# Side-chain swaps in a minibinder against UPF0147 protein Nmar_0307

The target was UPF0147 protein Nmar_0307.

Target sequence: MADEQQNKESMKEAIETLNQIIGSNSTPKTIKKSITDLIADLNNEEYSLSVRAANTISLLDDVTQDPNMPSYVRTQLWQAVSKLESIRE

Starting binder sequence: MSREKRRLLREIAEKLEIFERVYRRRAPRDPDLRRAMRTLEELVEHGGDRLSERTLERIVAFLAEVLRR

Predicted complex (target, then binder):
Amino acid sequence: MADEQQNKESMKEAIETLNQIIGSNSTPKTIKKSITDLIADLNNEEYSLSVRAANTISLLDDVTQDPNMPSYVRTQLWQAVSKLESIRE
Amino acid sequence: MSREKRRLLREIAEKLEIFERVYRRRAPRDPDLRRAMRTLEELVEHGGDRLSERTLERIVAFLAEVLRR
Repeated sequence: MADEQQNKESMKEAIETLNQIIGSNSTPKTIKKSITDLIADLNNEEYSLSVRAANTISLLDDVTQDPNMPSYVRTQLWQAVSKLESIRE
Repeated sequence: MSREKRRLLREIAEKLEIFERVYRRRAPRDPDLRRAMRTLEELVEHGGDRLSERTLERIVAFLAEVLRR
């Protein structure tokens, strides 16, 4: 059972978290670029919210494995994943 | 909640508790790691049941690496 309005709110919150990461000086430039591309994918209305969320979760799994990522940025990314993983409930 | 998720969440809680003891004792000024651990504790407490097993496994691996240092 899906609640489309709840999914939209969760997606909005995920994008807000990702934007906070991009705006931080502590976030490496290569990570900022990766996240900028992910936000563009999340806004691509060609696919449903759940498909966009699932794809982004998969890509973020690779990003969060970067050992040079600051620890706080890593946990912020998991916050965004948490919002995306709630889509389709 | 699946049995595997409950196991992973228990392991995360245990490692967070160990971190608090180790971080206090080592009194190194690492505000990035301290902020990260506070954020992770809050995330697990309020949203842990929404995280996938794969994401929980990644969190466990991160905590294990932190504690090895």

Every structure and every effect on binding described here was computed, not measured in an experiment.

## Trial 1: A27P+D30N

Both swaps fell in a binder loop, where neither A27 nor D30 had a lasting contact with the target. Binding was evaluated for A27P+D30N, which was predicted to hurt it badly, so the starting design remained the current lead.

The new residues also stayed off the target, but the interface shifted. Binder T39 picked up target Y72, and the backbone of binder G47 hydrogen-bonded to target S82. Meanwhile, binder S52 lost its hydrogen bonds to target E85, and binder F62 came off target R74. A reshaped loop may have repositioned the helices, though neither swap could be blamed individually.

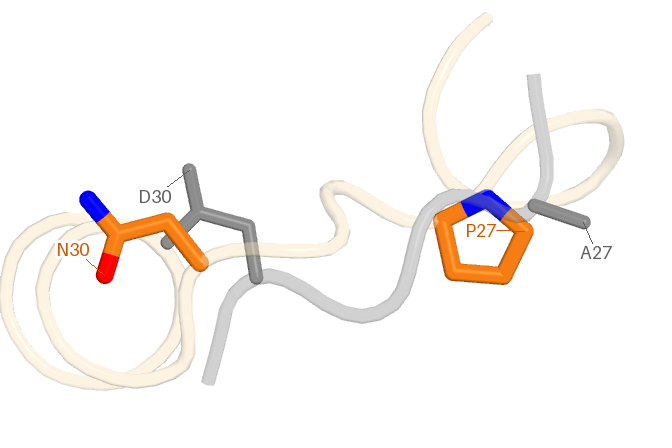
A27P+D30N with the old binder laid onto the new pose, old side chains in gray and new ones in orange; target residues, blue in the close-ups, are too distant to appear here. Dashes in these pictures mark polar contacts in a single prediction; only those that persist from model to model count as bonds in the text.

## Trial 2: L43A

L43, on the binder's second helix, rested against target W78 and Q79. The takeaway for L43A was that predicted binding deteriorated sharply, and the swap was dropped.

The variant could not be placed reliably on the target. Alanine lacks most of leucine's hydrophobic bulk, so it probably left a gap beside the large ring of W78.

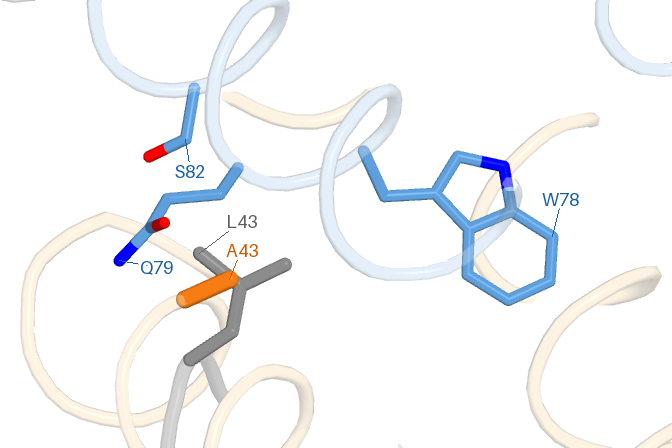
L43A, shown with target W78, Q79 and S82.

## Trial 3: L51Y

Binder L51 sat in the loop between the second and third helices, touching target V81 and S82. Adding L51Y was expected to make binding weaker, so leucine stayed.

The tyrosine kept S82, gave up V81 and reached target W78 and Q79. At the same time, binder L43 lost both W78 and Q79, and binder T39 lost Q79. The bigger ring seemed to crowd its neighbors off a surface they already covered.

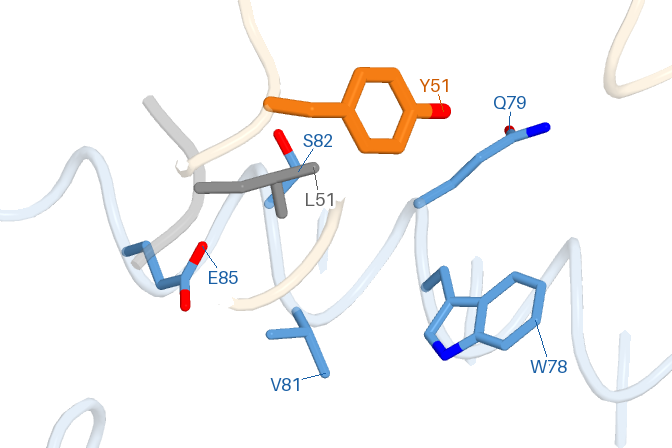
L51Y beside target W78, Q79, V81, S82 and E85.

## Trial 4: A36G

The methyl group of binder A36, in the second helix, lay against target S71. When binding was evaluated for A36G, the prediction was a large loss, and the current lead stood.

The glycine backbone hydrogen-bonded to target T75, and binder T39 gained target Y72 and Q76, while binder R54 stopped packing against target D61. Glycine both removes the methyl and tends to destabilize helices, which plausibly outweighed the new contacts.

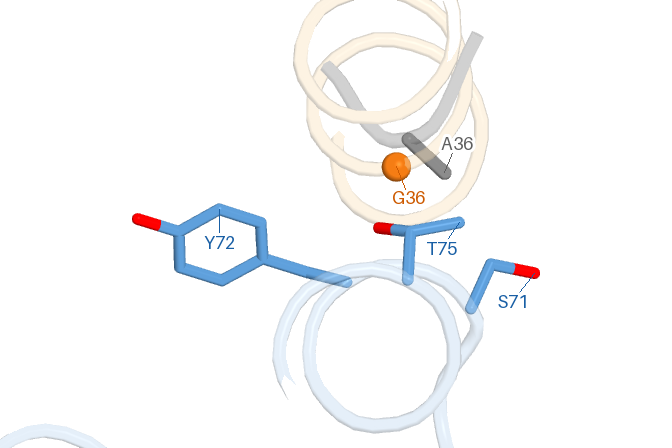
A36G with target S71, Y72 and T75.

## Trial 5: L40E

Binder L40, also in the second helix, only grazed target T75 and W78. The takeaway for L40E was much poorer modelled binding, and it was not kept.

No dependable bound arrangement emerged. A likely reason was the cost of stripping water from a carboxylate next to W78, although the leucine may also have supported the binder's own fold.

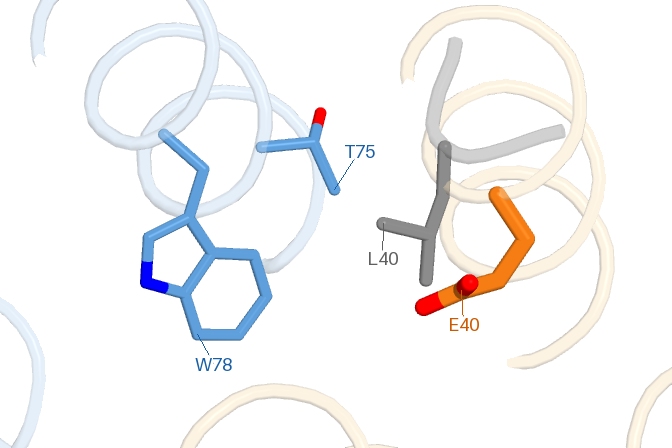
L40E laid onto the earlier design's pose, near target T75 and W78.

## Trial 6: A36Q

This swap put a longer, polar side chain in place of binder A36, the alanine next to target S71. Adding A36Q was expected to make binding far weaker, so alanine was retained.

The variant had no convincing position on the target. Together with the glycine result, this suggested a tight spot on the helix where a methyl group fitted and glutamine had too little room.

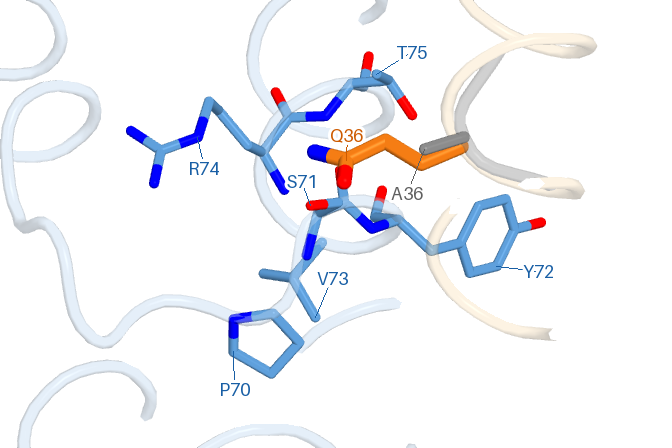
A36Q laid onto the earlier design's pose, with target P70, S71, Y72, V73, R74 and T75.

## Trial 7: A13R

A13, on the binder's first helix, made no consistent contact with the target. Binding was evaluated for A13R, which was predicted to help, and this variant became the current lead.

The arginine made no consistent contact either, though binder T39 now touched target Y72. That hardly explained the gain, since the same contact had appeared in much poorer variants. An indirect effect on charge or helix packing was possible.

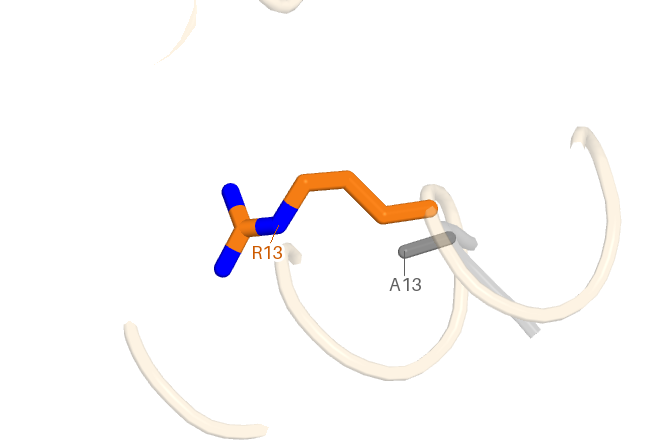
A13R, with no target residue near enough to be drawn.

## Trial 8: R35K+I59T

Binder R35, in the second helix, leaned on target Y72, while binder I59, in the third, met target W78. For R35K+I59T, the takeaway was a steep fall in predicted binding, and neither swap was carried forward.

The modelled complex was too uncertain to show new contacts. Threonine is smaller and more polar than isoleucine and may have covered W78 poorly, but its effect could not be separated from the lysine's.

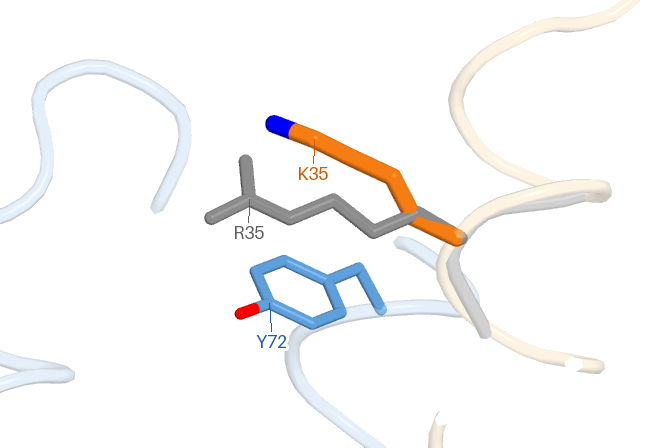
The R35K swap next to target Y72.

## Trial 9: R58H

R58, on the binder's third helix, formed a salt bridge with target D61, hydrogen-bonded to target Q65 and lay against Q65 and W78. Adding R58H was expected to make binding about the same, so the current lead kept its arginine.

Histidine hydrogen-bonded to D61 and Q65 and still packed against Q65, though no longer against W78. Binder T39 lost target Y72, and binder T55 lost its hydrogen bond to target E85. Apparently a hydrogen-bonding side chain could serve this polar patch without a salt bridge.

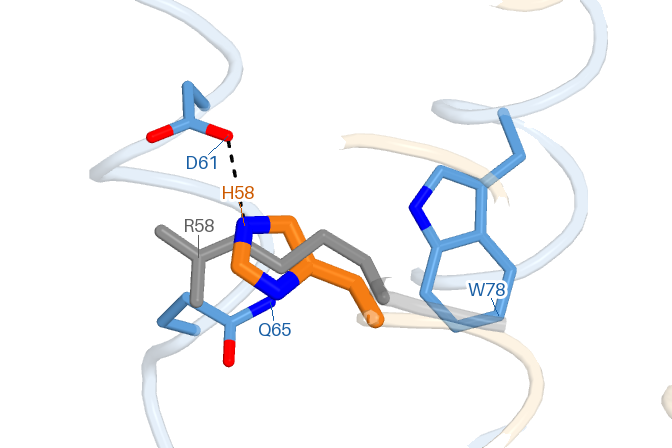
R58H with target D61, Q65 and W78.

## Trial 10: F62L

The ring of binder F62, in the third helix, nestled among target S71, R74 and W78. Binding was evaluated for F62L, which hurt it severely in the prediction, and the swap was discarded.

No trustworthy binding mode was found. Because leucine is also hydrophobic, the result suggested that this site depended on the size or flat aromatic face of phenylalanine, which suits arginine and tryptophan neighbors.

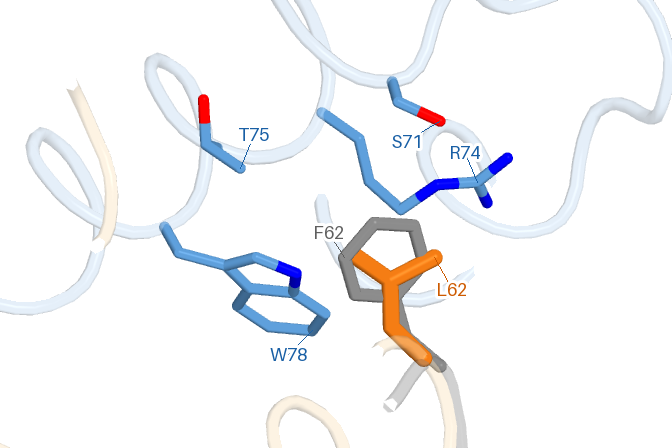
F62L among target S71, R74, T75 and W78.

## Trial 11: R35Y

Here binder R35, which lay against target Y72, was changed on its own. The takeaway for R35Y was that computed binding deteriorated greatly, leaving the current lead unchanged.

The tyrosine still touched Y72, while binder R58 came away from target W78. These contacts did not explain so large a drop, as R58H had given up W78 with little consequence. Perhaps a rigid ring fitted less well here than a flexible chain.

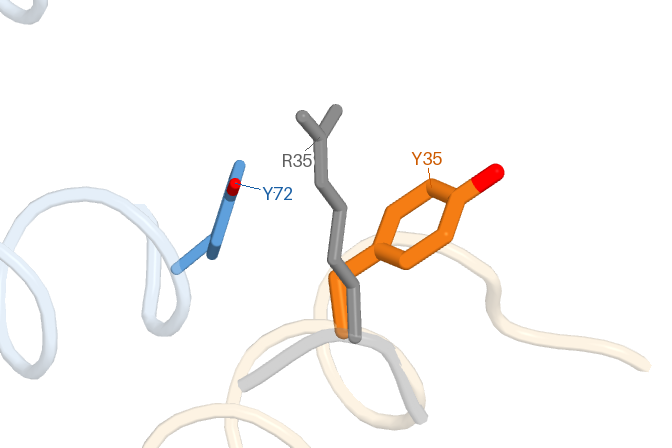
R35Y alongside target Y72.

## Trial 12: R34E+G47A

Both positions lay in the binder's second helix, where R34 had no stable target contact and G47 only brushed target S82. Adding R34E+G47A was expected to make binding tighter, and both swaps joined A13R in the current lead.

The contacts offered no explanation: E34 stayed clear of the target, and A47 still only brushed S82. Alanine may have steadied the helix, or glutamate may have eased repulsion within this arginine-rich binder, but neither swap was tried alone.

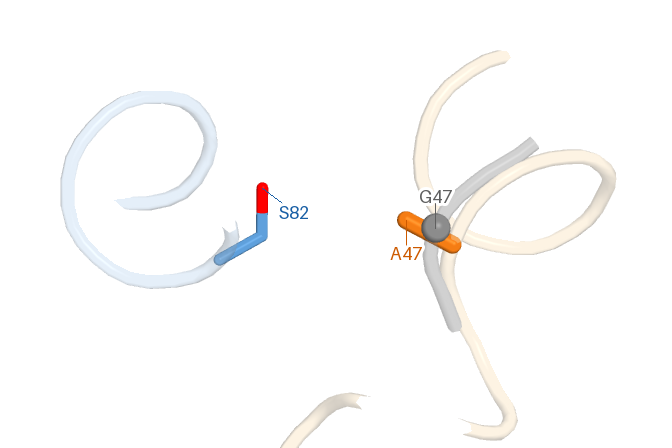
The G47A swap near target S82.

## Trial 13: L33Y+F62Q

Binder L33, in the second helix, made glancing contact with target S71, and binder F62 sat against target S71, R74 and W78. Binding was evaluated for L33Y+F62Q, which was predicted to do heavy damage, so the pair was set aside.

The binder's placement became unreliable. Losing the aromatic ring at position 62 was a plausible cause, given F62L, although the bulkier residue at position 33 could have contributed.

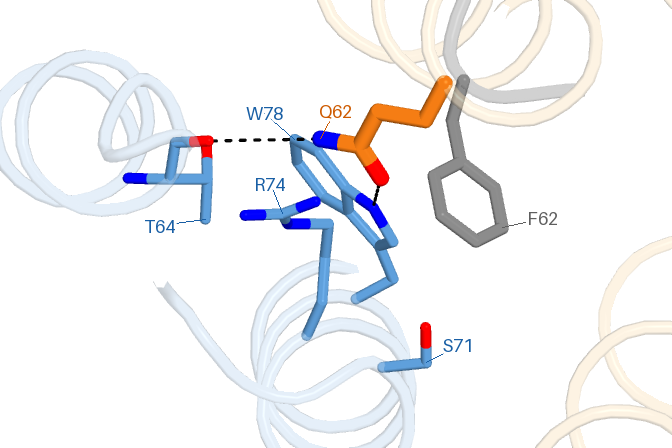
The F62Q swap with target T64, S71, R74 and W78.

## Trial 14: R50V

In the current lead, binder R50 sat at the end of the second helix and only skimmed target E85 and S86. The takeaway for R50V was that predicted binding improved, and the swap was carried forward.

Valine packed against both E85 and S86, so a compact, branched side chain seemed to fit this edge better. R50 had also been close to target K83 in the starting design, making relief of charge repulsion another possibility.

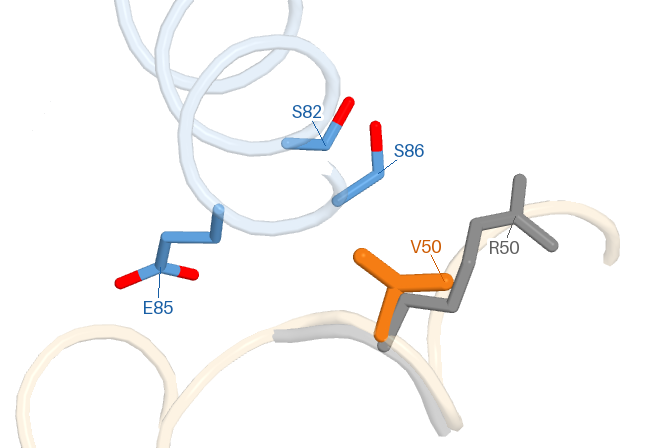
R50V beside target S82, E85 and S86.

## Trial 15: L51V+I59R

The binder's loop residue L51 now rested on target S82, and its third-helix I59 on target W78. Adding L51V+I59R was expected to make binding much weaker, and both swaps were rejected.

No well-defined complex was predicted. Arginine may have forced a long, charged side chain into the hydrophobic packing around W78, while valine shortened the reach toward S82. Either or both could have been responsible.

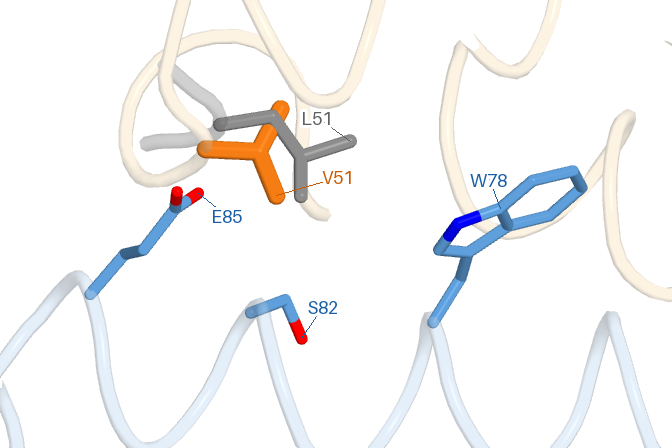
The L51V swap, with the variant laid onto the earlier design's pose near target W78, S82 and E85.

## Trial 16: R35L

Binder R35, still in contact with target Y72, was replaced by an uncharged aliphatic residue. Binding was evaluated for R35L, which was predicted neither to help nor to hurt appreciably, so arginine stayed.

Leucine preserved the Y72 contact, although binder D32 slipped off target P70 and binder L40 off target W78. Position 35 therefore seemed to rely on aliphatic packing more than on positive charge.

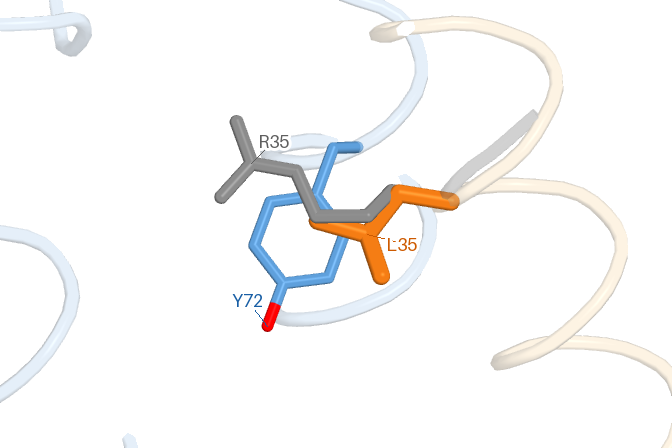
R35L next to target Y72.

## The final design: A13R+R34E+G47A+R50V

The best design overall carried A13R+R34E+G47A+R50V. It was predicted to bind far better than the starting binder, and its interface was modelled with confidence.

Final binder sequence: MSREKRRLLREIREKLEIFERVYRRRAPRDPDLERAMRTLEELVEHAGDVLSERTLERIVAFLAEVLRR

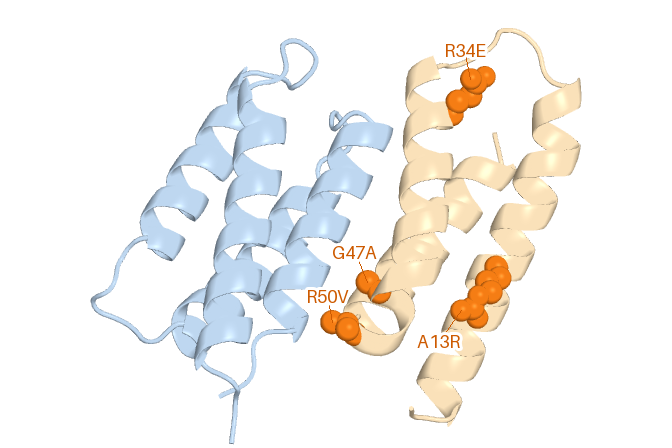
The whole final complex, with the target in pale blue, the binder in pale orange and the side chains that differ from the start as orange spheres.

## What this target wants from a binder

The predictions favored a largely hydrophobic cradle around target W78, built from binder L40, L43, I59 and F62, with T55 and R58 alongside. They preferred phenylalanine at 62 and leucine at 40 and 43; shrinking 43 or 62, or putting glutamate at 40, was very costly. Isoleucine looked the safest choice at 59, though its polar replacements were only tried in pairs.

Around target S71 and Y72, where binder D32 hydrogen-bonded to the backbone, the models favored alanine at 36 over glycine or glutamine, and arginine or leucine at 35 over tyrosine. Binder R54 and R58 paired with target D61, and histidine was an acceptable substitute at 58. Near target S82, E85 and S86, the preferred binder residues were a compact valine at 50 and leucine rather than tyrosine at 51, with S52 and T55 hydrogen-bonding to E85.

Overall, the predictions favored leaving the central packing intact and adjusting the rim and positions off the interface. Even those called for care, since A27P+D30N changed a loop with no steady target contact and still caused a large predicted loss.